Sequence variants of an antibody Fv against a cupin domain-containing protein

Target, a cupin domain-containing protein from Alphaproteobacteria: MSDPFKNRTPSLNGPATDLSPVTPSDTTDLETVAVALYIEGAGTLSLETQKNETRTVAVGDFAILPVGVRRVNATGTTATGIHAFIVG

Starting Fv, with heavy (HC) and light (LC) chains each numbered sequentially: VH: QVQLVQSGAEVKKPGASVKVSCKASGYTSDVFAFNWVRQATGQGLEWMGWILRLFGMKGYAQKFQGRVTMTRNTSISTAYMELSSLRSEDTAVYYCARQDFGIEARPFQYWGQGTTVTVSS VL: QSVLTQPPSVSAAPGQKVTISCSGSSSSFESYKISWYQQLPGTAPKLLIYDNNKRASGIPDRFSGSKSGTSATLGITGLQTGDEADYYCGTGPSLVKKSSVFGGGTKLTVL

Predicted structure:
């Protein structure tokens, strides 16, 4: 069970257990689907969402993006200091 | 408009605990942190820690590790700061302040009115 | 932990200009975004400047901020008696870096 959005209705209101650094990769998914991302340095993010849709979004410094994420792609990502909120 | 309303003044004896509340209203985004900042009479601002409204993740200043507990109840939009083992030097005004995240993030734009805590020996 | 150093007091006459400095002793000061707060007697602090040099909504342009190297500066021109207050520099907390830090504060007296 690696996708907290699919199995936990109140997960966005529950405690996250970890805020872990993300190394962008075009081939490697996150170990656990992130419930949100925290970004230190502004730029663009290329994401594979929990529904396996590819999204490109712009984010500012110190942003929280509350979207379920399976992978952060290296191609298309210029944002820095990317961290995943992990539940359970 | 964003408002932060804090609980009323407290008088405590040394060794007791105090729990201060901060109710947030008027916000349109859940992506912010409550921060707690105290100020003793005639002294500067002292940051105590944060609790993220979303997820409940928290971080405490090293000075208060082991004595402070920060919690929140999202259903009533309220954050709490509890300080235990009170001493006379904990006498201060305790503020909550809102830190916003996002494209136009703001440090402490919104502050509560302050809660005076007096620890009398 | 970051330490932000401010002069304990400054003074100037009405209509004059004053600057208040904020310097960091931490190796990461250059990466911090500096904010400035005004605290009038008996009130909560009020945000004046964020992101080193951006004025908060409703703040008149006689308040300005800058940052260079290991120092940040709040500038106030056209001083008014109502500007007499305590002024604090600070950093916004990072969720992953060390805690947010306030400077010790600077008392501005308008003589």

All structures and effects on binding described here are computed predictions rather than measurements.

Design 1. HC Leu54Asp is combined with LC Val96Glu. HC Leu54 only grazes target Pro66, whereas LC Val96, in CDR-L3, rests against target Leu19, Tyr38, Glu40 and His83. Here the pair sharply lowers predicted binding, and no reliable pose emerges. A carboxylate probably suits neither the largely nonpolar surroundings of the valine nor the nearby target Glu40, although either replacement may contribute.

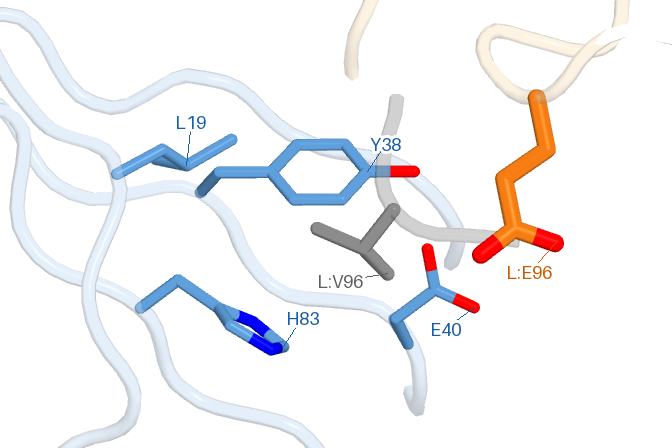
LC Val96Glu, overlaid on the earlier pose, with the old side chain gray, the new one orange and target Leu19, Tyr38, Glu40 and His83 blue. Each close-up shows one of several predicted models, with close polar atoms joined by dashes; only those that persist from model to model count as bonds in the text.

Design 2. HC Met57Phe and LC Ser94Trp alter a CDR-H2 methionine lying on target Asp18, Leu19 and Phe85 and a CDR-L3 serine hydrogen-bonded to target Glu40. Upon these replacements, the complex is predicted to form far less readily. The Fv cannot be placed with confidence, perhaps because rigid rings fit poorly where a flexible chain and a small hydroxyl sat.

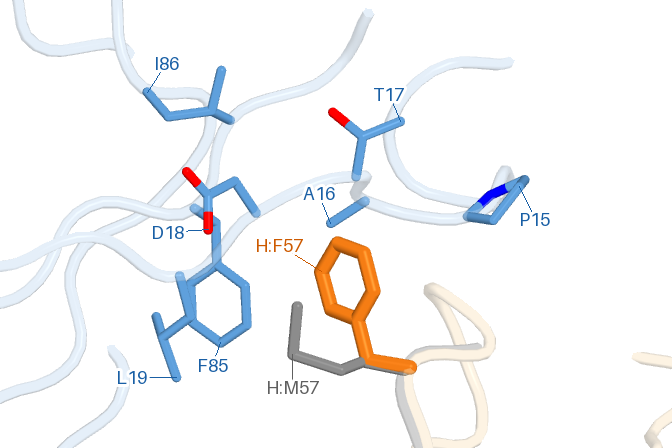
HC Met57Phe, overlaid on the earlier pose, near target Asp18, Leu19 and Phe85.

Design 3. HC Leu54Asp is made alone, at the CDR-H2 position bordering target Pro66. For this variant, predicted affinity falls relative to the start, which remains the best design so far. With no dependable pose, the cause is uncertain, but the interface rim may tolerate a negative charge poorly.

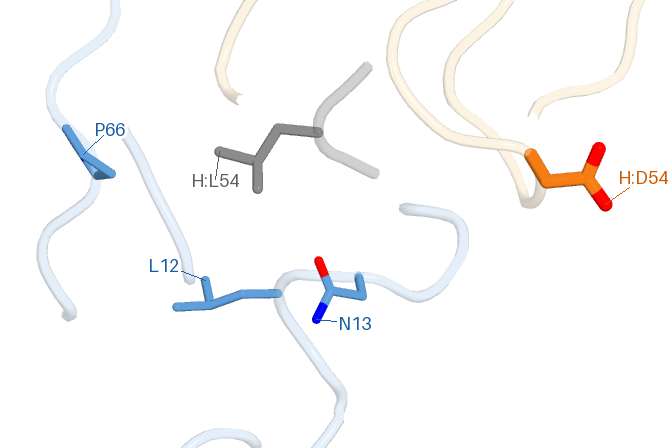
HC Leu54Asp, overlaid on the earlier pose, with target Leu12, Asn13 and Pro66.

Design 4. HC Asp30Asn (CDR-H1), HC Lys58Thr (CDR-H2) and LC Pro93Val (CDR-L3) change residues that lack persistent target contacts. It would seem that together they leave predicted affinity higher, and all are carried forward. Only LC Val93 reaches the target, brushing Tyr38 and Phe62. HC Phe101 and LC Tyr32 now meet target Phe62, and LC Tyr32 hydrogen-bonds to target Glu40, while LC Lys33 loses its salt bridge to target Asp61. Removing the proline may let neighbouring loops settle differently, but no replacement can be credited alone.

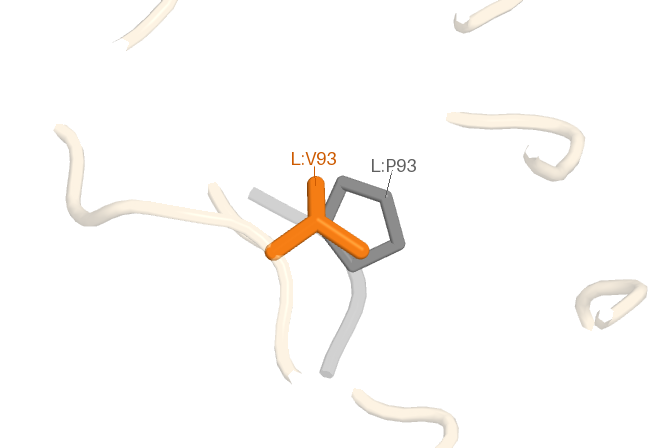
LC Pro93Val, with no target residue near enough to draw.

Design 5. HC Leu52Tyr alters a CDR-H2 contact with target Ile64 and Phe85, and LC Ser94Asn a hydrogen-bond partner of target Glu40. Here the replacements greatly lower modelled binding against design 4. HC Tyr52 keeps the leucine's partners, and LC Asn94 hydrogen-bonds to target Tyr38 and Glu40 and touches Phe62. LC Lys33 regains its salt bridge, while LC Tyr32 loses its contacts. These exchanges do not readily explain so large a drop.

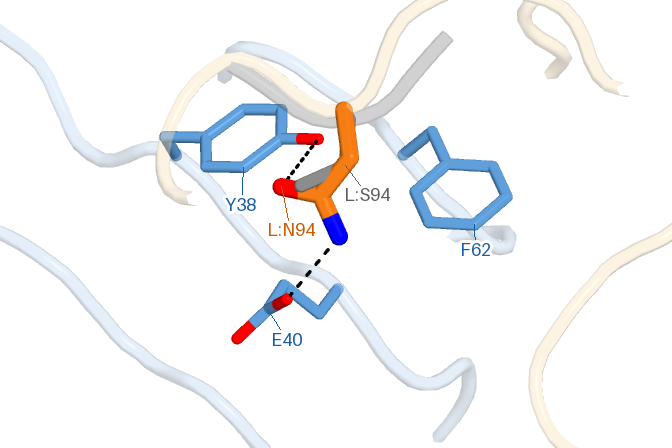
LC Ser94Asn with target Tyr38, Glu40 and Phe62.

Design 6. LC Gly92Leu adds a side chain where CDR-L3 scarcely reaches target Phe62. Upon this replacement, the complex is expected to form more readily, making this the best design so far. The leucine lies against target Phe62, as does HC Ala105, and HC Gly102 gains a main-chain hydrogen bond with target Ile64. Covering the aromatic ring with nonpolar groups plausibly outweighs the loss of the LC Tyr32 contacts and of that between HC Leu52 and target Ile64.

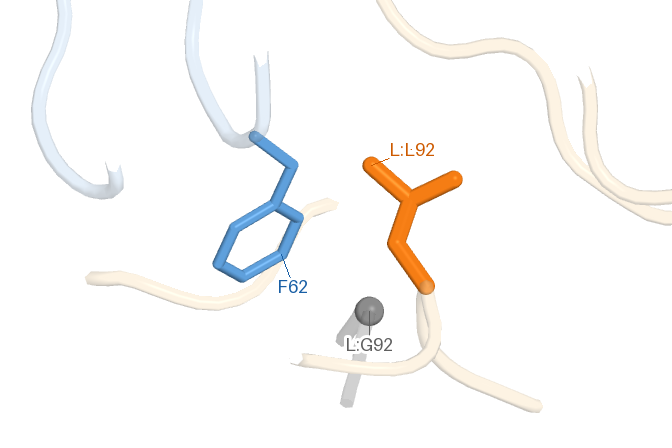
LC Gly92Leu beside target Phe62.

Design 7. LC Ser94Arg puts a long, positive side chain in place of the hydroxyl bonded to target Glu40. For this variant, computed affinity stays about level with design 6, which is retained. The arginine touches target Phe62 and forms a salt bridge with Glu40, while LC Lys97 loses its own bridge to that glutamate. One cation appears to substitute for another.

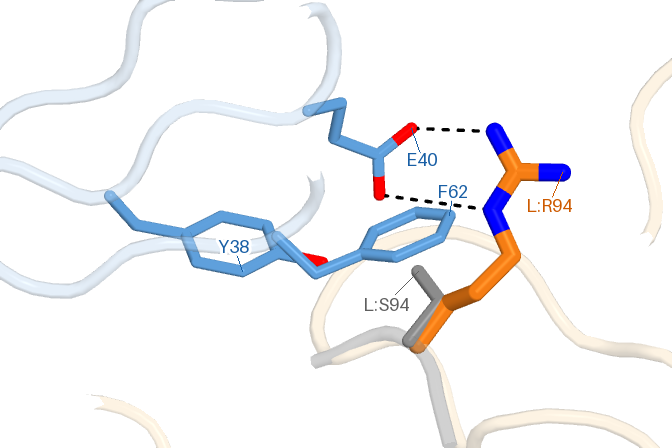
LC Ser94Arg with target Tyr38, Glu40 and Phe62.

Design 8. HC Ala105Leu enlarges a CDR-H3 residue on target Phe62, and LC Ser94Gly removes the hydroxyl that engages target Glu40. It would seem that the pair leaves predicted affinity much lower. The leucine still meets target Phe62, but target Glu40 loses both the serine's hydrogen bond and the LC Lys97 salt bridge. Main-chain bonds from HC Gly102 to target Ile64 and from HC Ile103 to target Gly60 also disappear, suggesting that both loops are disturbed.

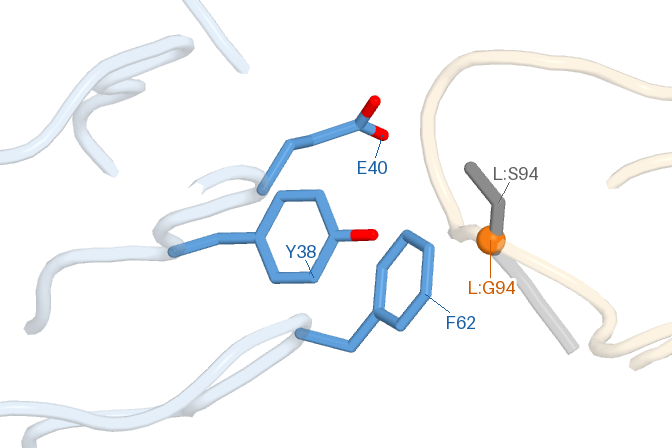
LC Ser94Gly with target Tyr38, Glu40 and Phe62.

Design 9. HC Asn30Asp restores the starting residue at a position with no lasting target contact. Here the replacement keeps predicted binding roughly steady and is not adopted. The aspartate likewise stays off the target, which probably makes its charge unimportant. Elsewhere, HC Leu52 reaches target Ile64 and HC Ile103 reaches target Val59, without evident benefit.

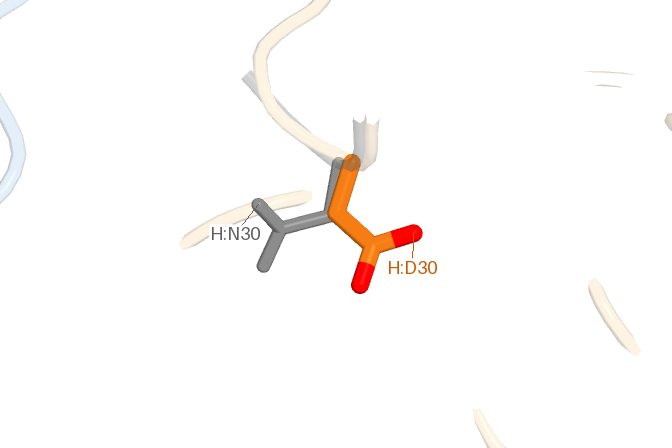
HC Asn30Asp, with the old binder overlaid on the new pose and no target residue near enough to draw.

Design 10. HC Ile103Arg changes a CDR-H3 residue whose backbone hydrogen-bonds to that of target Gly60. Upon this replacement, the modelled complex forms about as readily, so design 6 stands. The arginine preserves the bond and adds contact with target Val57. An interaction made through the main chain presumably leaves some freedom in the side chain.

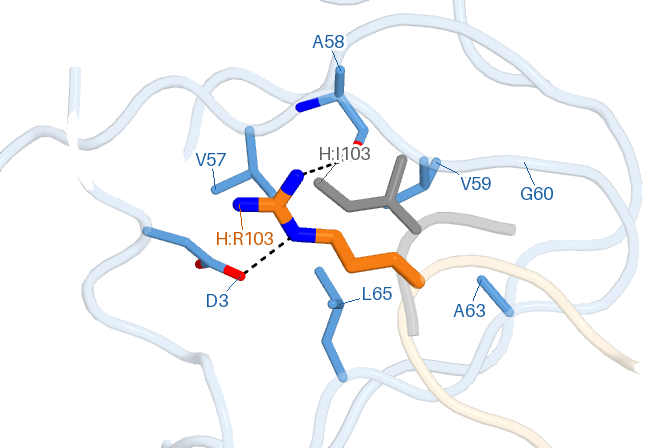
HC Ile103Arg near target Val57, Ala58, Val59 and Gly60.

Design 11. HC Gly102Tyr is paired with LC Leu95Ile. The glycine shares a main-chain hydrogen bond with target Ile64, and the leucine holds target Tyr38 through packing and a backbone hydrogen bond. For this variant, predicted affinity stays about level, and neither replacement is kept. HC Tyr102 rests on target Pro66, while HC Phe101 takes over the bond to target Ile64. LC Ile95 preserves the leucine's interactions and also reaches target Ile64, so the interface seems largely conserved.

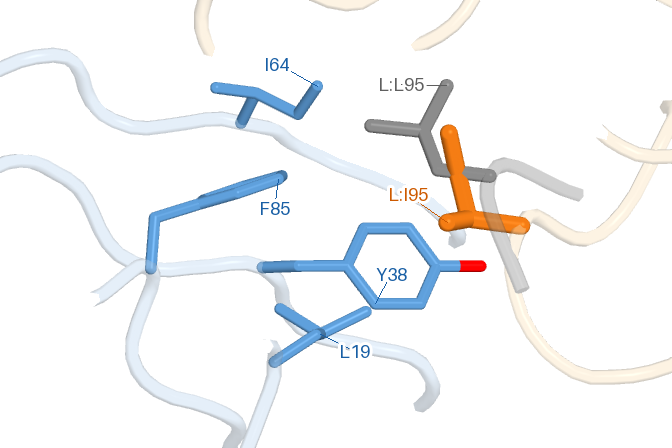
LC Leu95Ile with target Leu19, Tyr38, Ile64 and Phe85.

Design 12. HC Phe55Arg, LC Ser31Tyr and LC Val96Ala are made together. The phenylalanine covers target Val35, Ala36 and Phe85, the serine skims target Asp61, and the valine sits among target Leu19, Tyr38, Glu40 and His83. It would seem that these replacements leave computed affinity far lower. No trustworthy pose is obtained. Lost hydrophobic packing in CDR-H2 and CDR-L3 is a likely cause, though the individual effects cannot be separated.

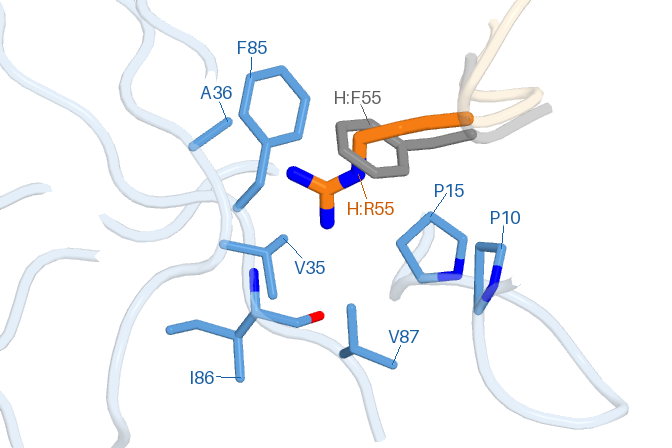
HC Phe55Arg, overlaid on the earlier pose, near target Val35, Ala36 and Phe85.

Design 13. LC Ser94Trp, now alone, replaces the serine hydrogen-bonded to target Glu40. Here the replacement lowers predicted binding relative to design 6. The indole lies against target Glu40 and Phe62, but the glutamate loses that hydrogen bond, its salt bridge with LC Lys97 and its contact with LC Val96. Covering a carboxylate while removing its polar partners probably costs more than the added packing returns.

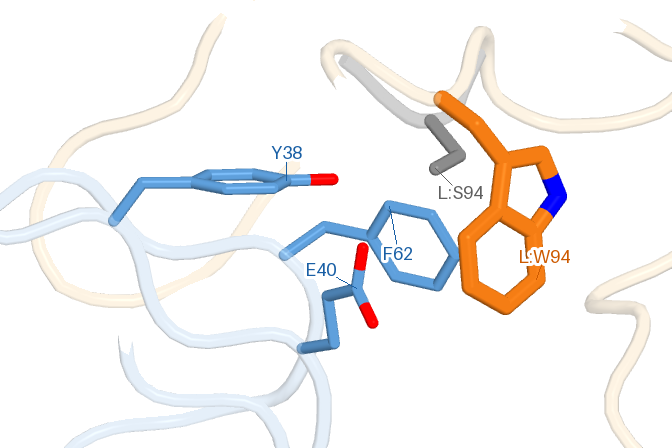
LC Ser94Trp with target Tyr38, Glu40 and Phe62.

Design 14. HC Leu54Tyr changes a residue with no consistent target contact in the best design so far. Upon this replacement, the complex is predicted to form about as readily, and the leucine stays. The tyrosine reaches target Leu12 and Asn13, contacts that may be too peripheral to matter. A large neutral residue thus seems acceptable where aspartate is unfavourable.

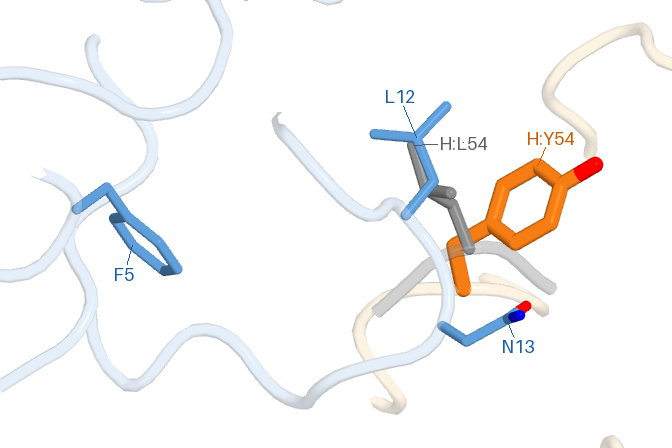
HC Leu54Tyr with target Phe5, Leu12 and Asn13.

Design 15. HC Arg53Gln alters a CDR-H2 residue without a stable target partner, and LC Leu95Tyr alters the leucine lying on target Tyr38. For this variant, expected affinity falls steeply relative to design 6. The glutamine stays off the target, and the tyrosine keeps both the packing and the backbone bond to target Tyr38. LC Lys97 loses its salt bridge to target Glu40, possibly because the larger ring shifts CDR-L3, but this may explain only part of the decline.

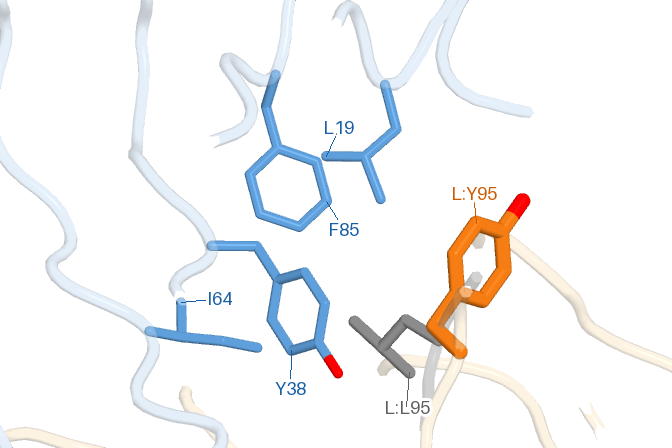
LC Leu95Tyr with target Leu19, Tyr38, Ile64 and Phe85.

Design 16. HC Ala33Ser, at a CDR-H1 position without regular target contact, accompanies HC Gly102Tyr, at the glycine bonded to the backbone of target Ile64. It would seem that the pair leaves predicted affinity higher, and both are kept. The serine makes no lasting contact, the tyrosine lies on target Pro66, and HC Phe101 and Ile103 gain main-chain hydrogen bonds with target Ile64. Closer backbone pairing may underlie the gain. The same tyrosine brings no net benefit in design 11, however, so it cannot be credited alone.

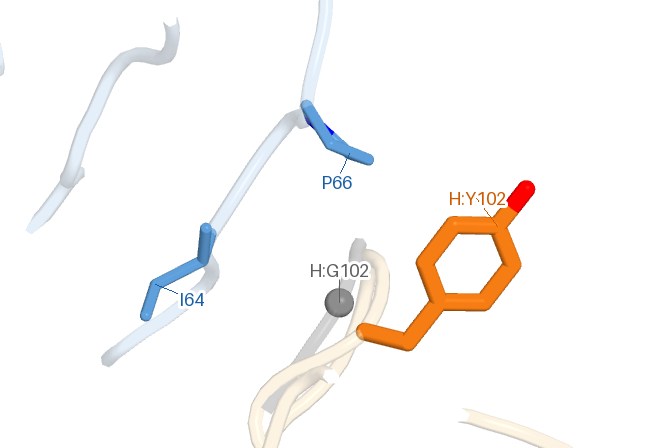
HC Gly102Tyr, with the old binder overlaid on the new pose, beside target Ile64 and Pro66.

Design 16 is the best overall, ranking far above the start in predicted binding, with a confidently modelled interface. It carries HC Asp30Asn, Ala33Ser, Lys58Thr and Gly102Tyr, together with LC Gly92Leu and Pro93Val.

Final sequence: VH: QVQLVQSGAEVKKPGASVKVSCKASGYTSNVFSFNWVRQATGQGLEWMGWILRLFGMTGYAQKFQGRVTMTRNTSISTAYMELSSLRSEDTAVYYCARQDFYIEARPFQYWGQGTTVTVSS VL: QSVLTQPPSVSAAPGQKVTISCSGSSSSFESYKISWYQQLPGTAPKLLIYDNNKRASGIPDRFSGSKSGTSATLGITGLQTGDEADYYCGTLVSLVKKSSVFGGGTKLTVL

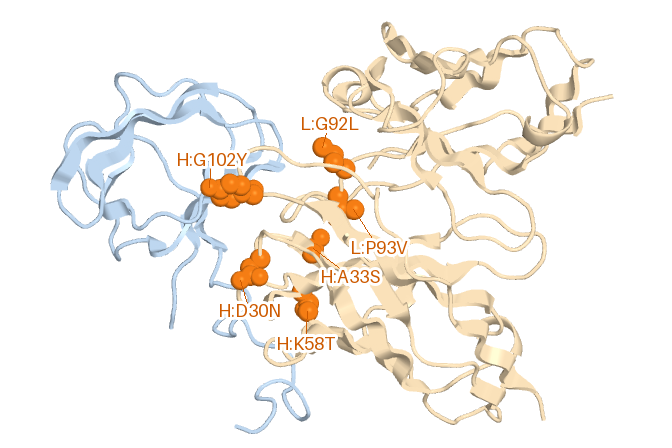
The final complex, with the target pale blue, the binder pale orange and side chains that differ from the start shown as orange spheres.

The predictions favour hydrophobic cover for the target's strands. HC Leu52, Phe55 and Met57 surround target Phe85, while HC Phe101 and LC Leu95 and Val96 gather around target Tyr38. A leucine at LC 92, against target Phe62, is the only replacement shown to help by itself. The predictions also favour a CDR-H3 whose backbone pairs with target Gly60, Asp61 and Ile64, with HC Tyr102 on target Pro66 in a design that also has HC Ser33. Target Glu40 is best served by polar and positive partners, either LC Ser94 with Lys97 or an arginine at LC 94.

The predictions disfavour aspartate at HC 54 and tryptophan at LC 94. On the weaker evidence of combined replacements, they also disfavour charge at HC 55, an acidic or smaller residue at LC 96, aromatic rings at HC 52, HC 57 or LC 95, and added bulk at HC 105.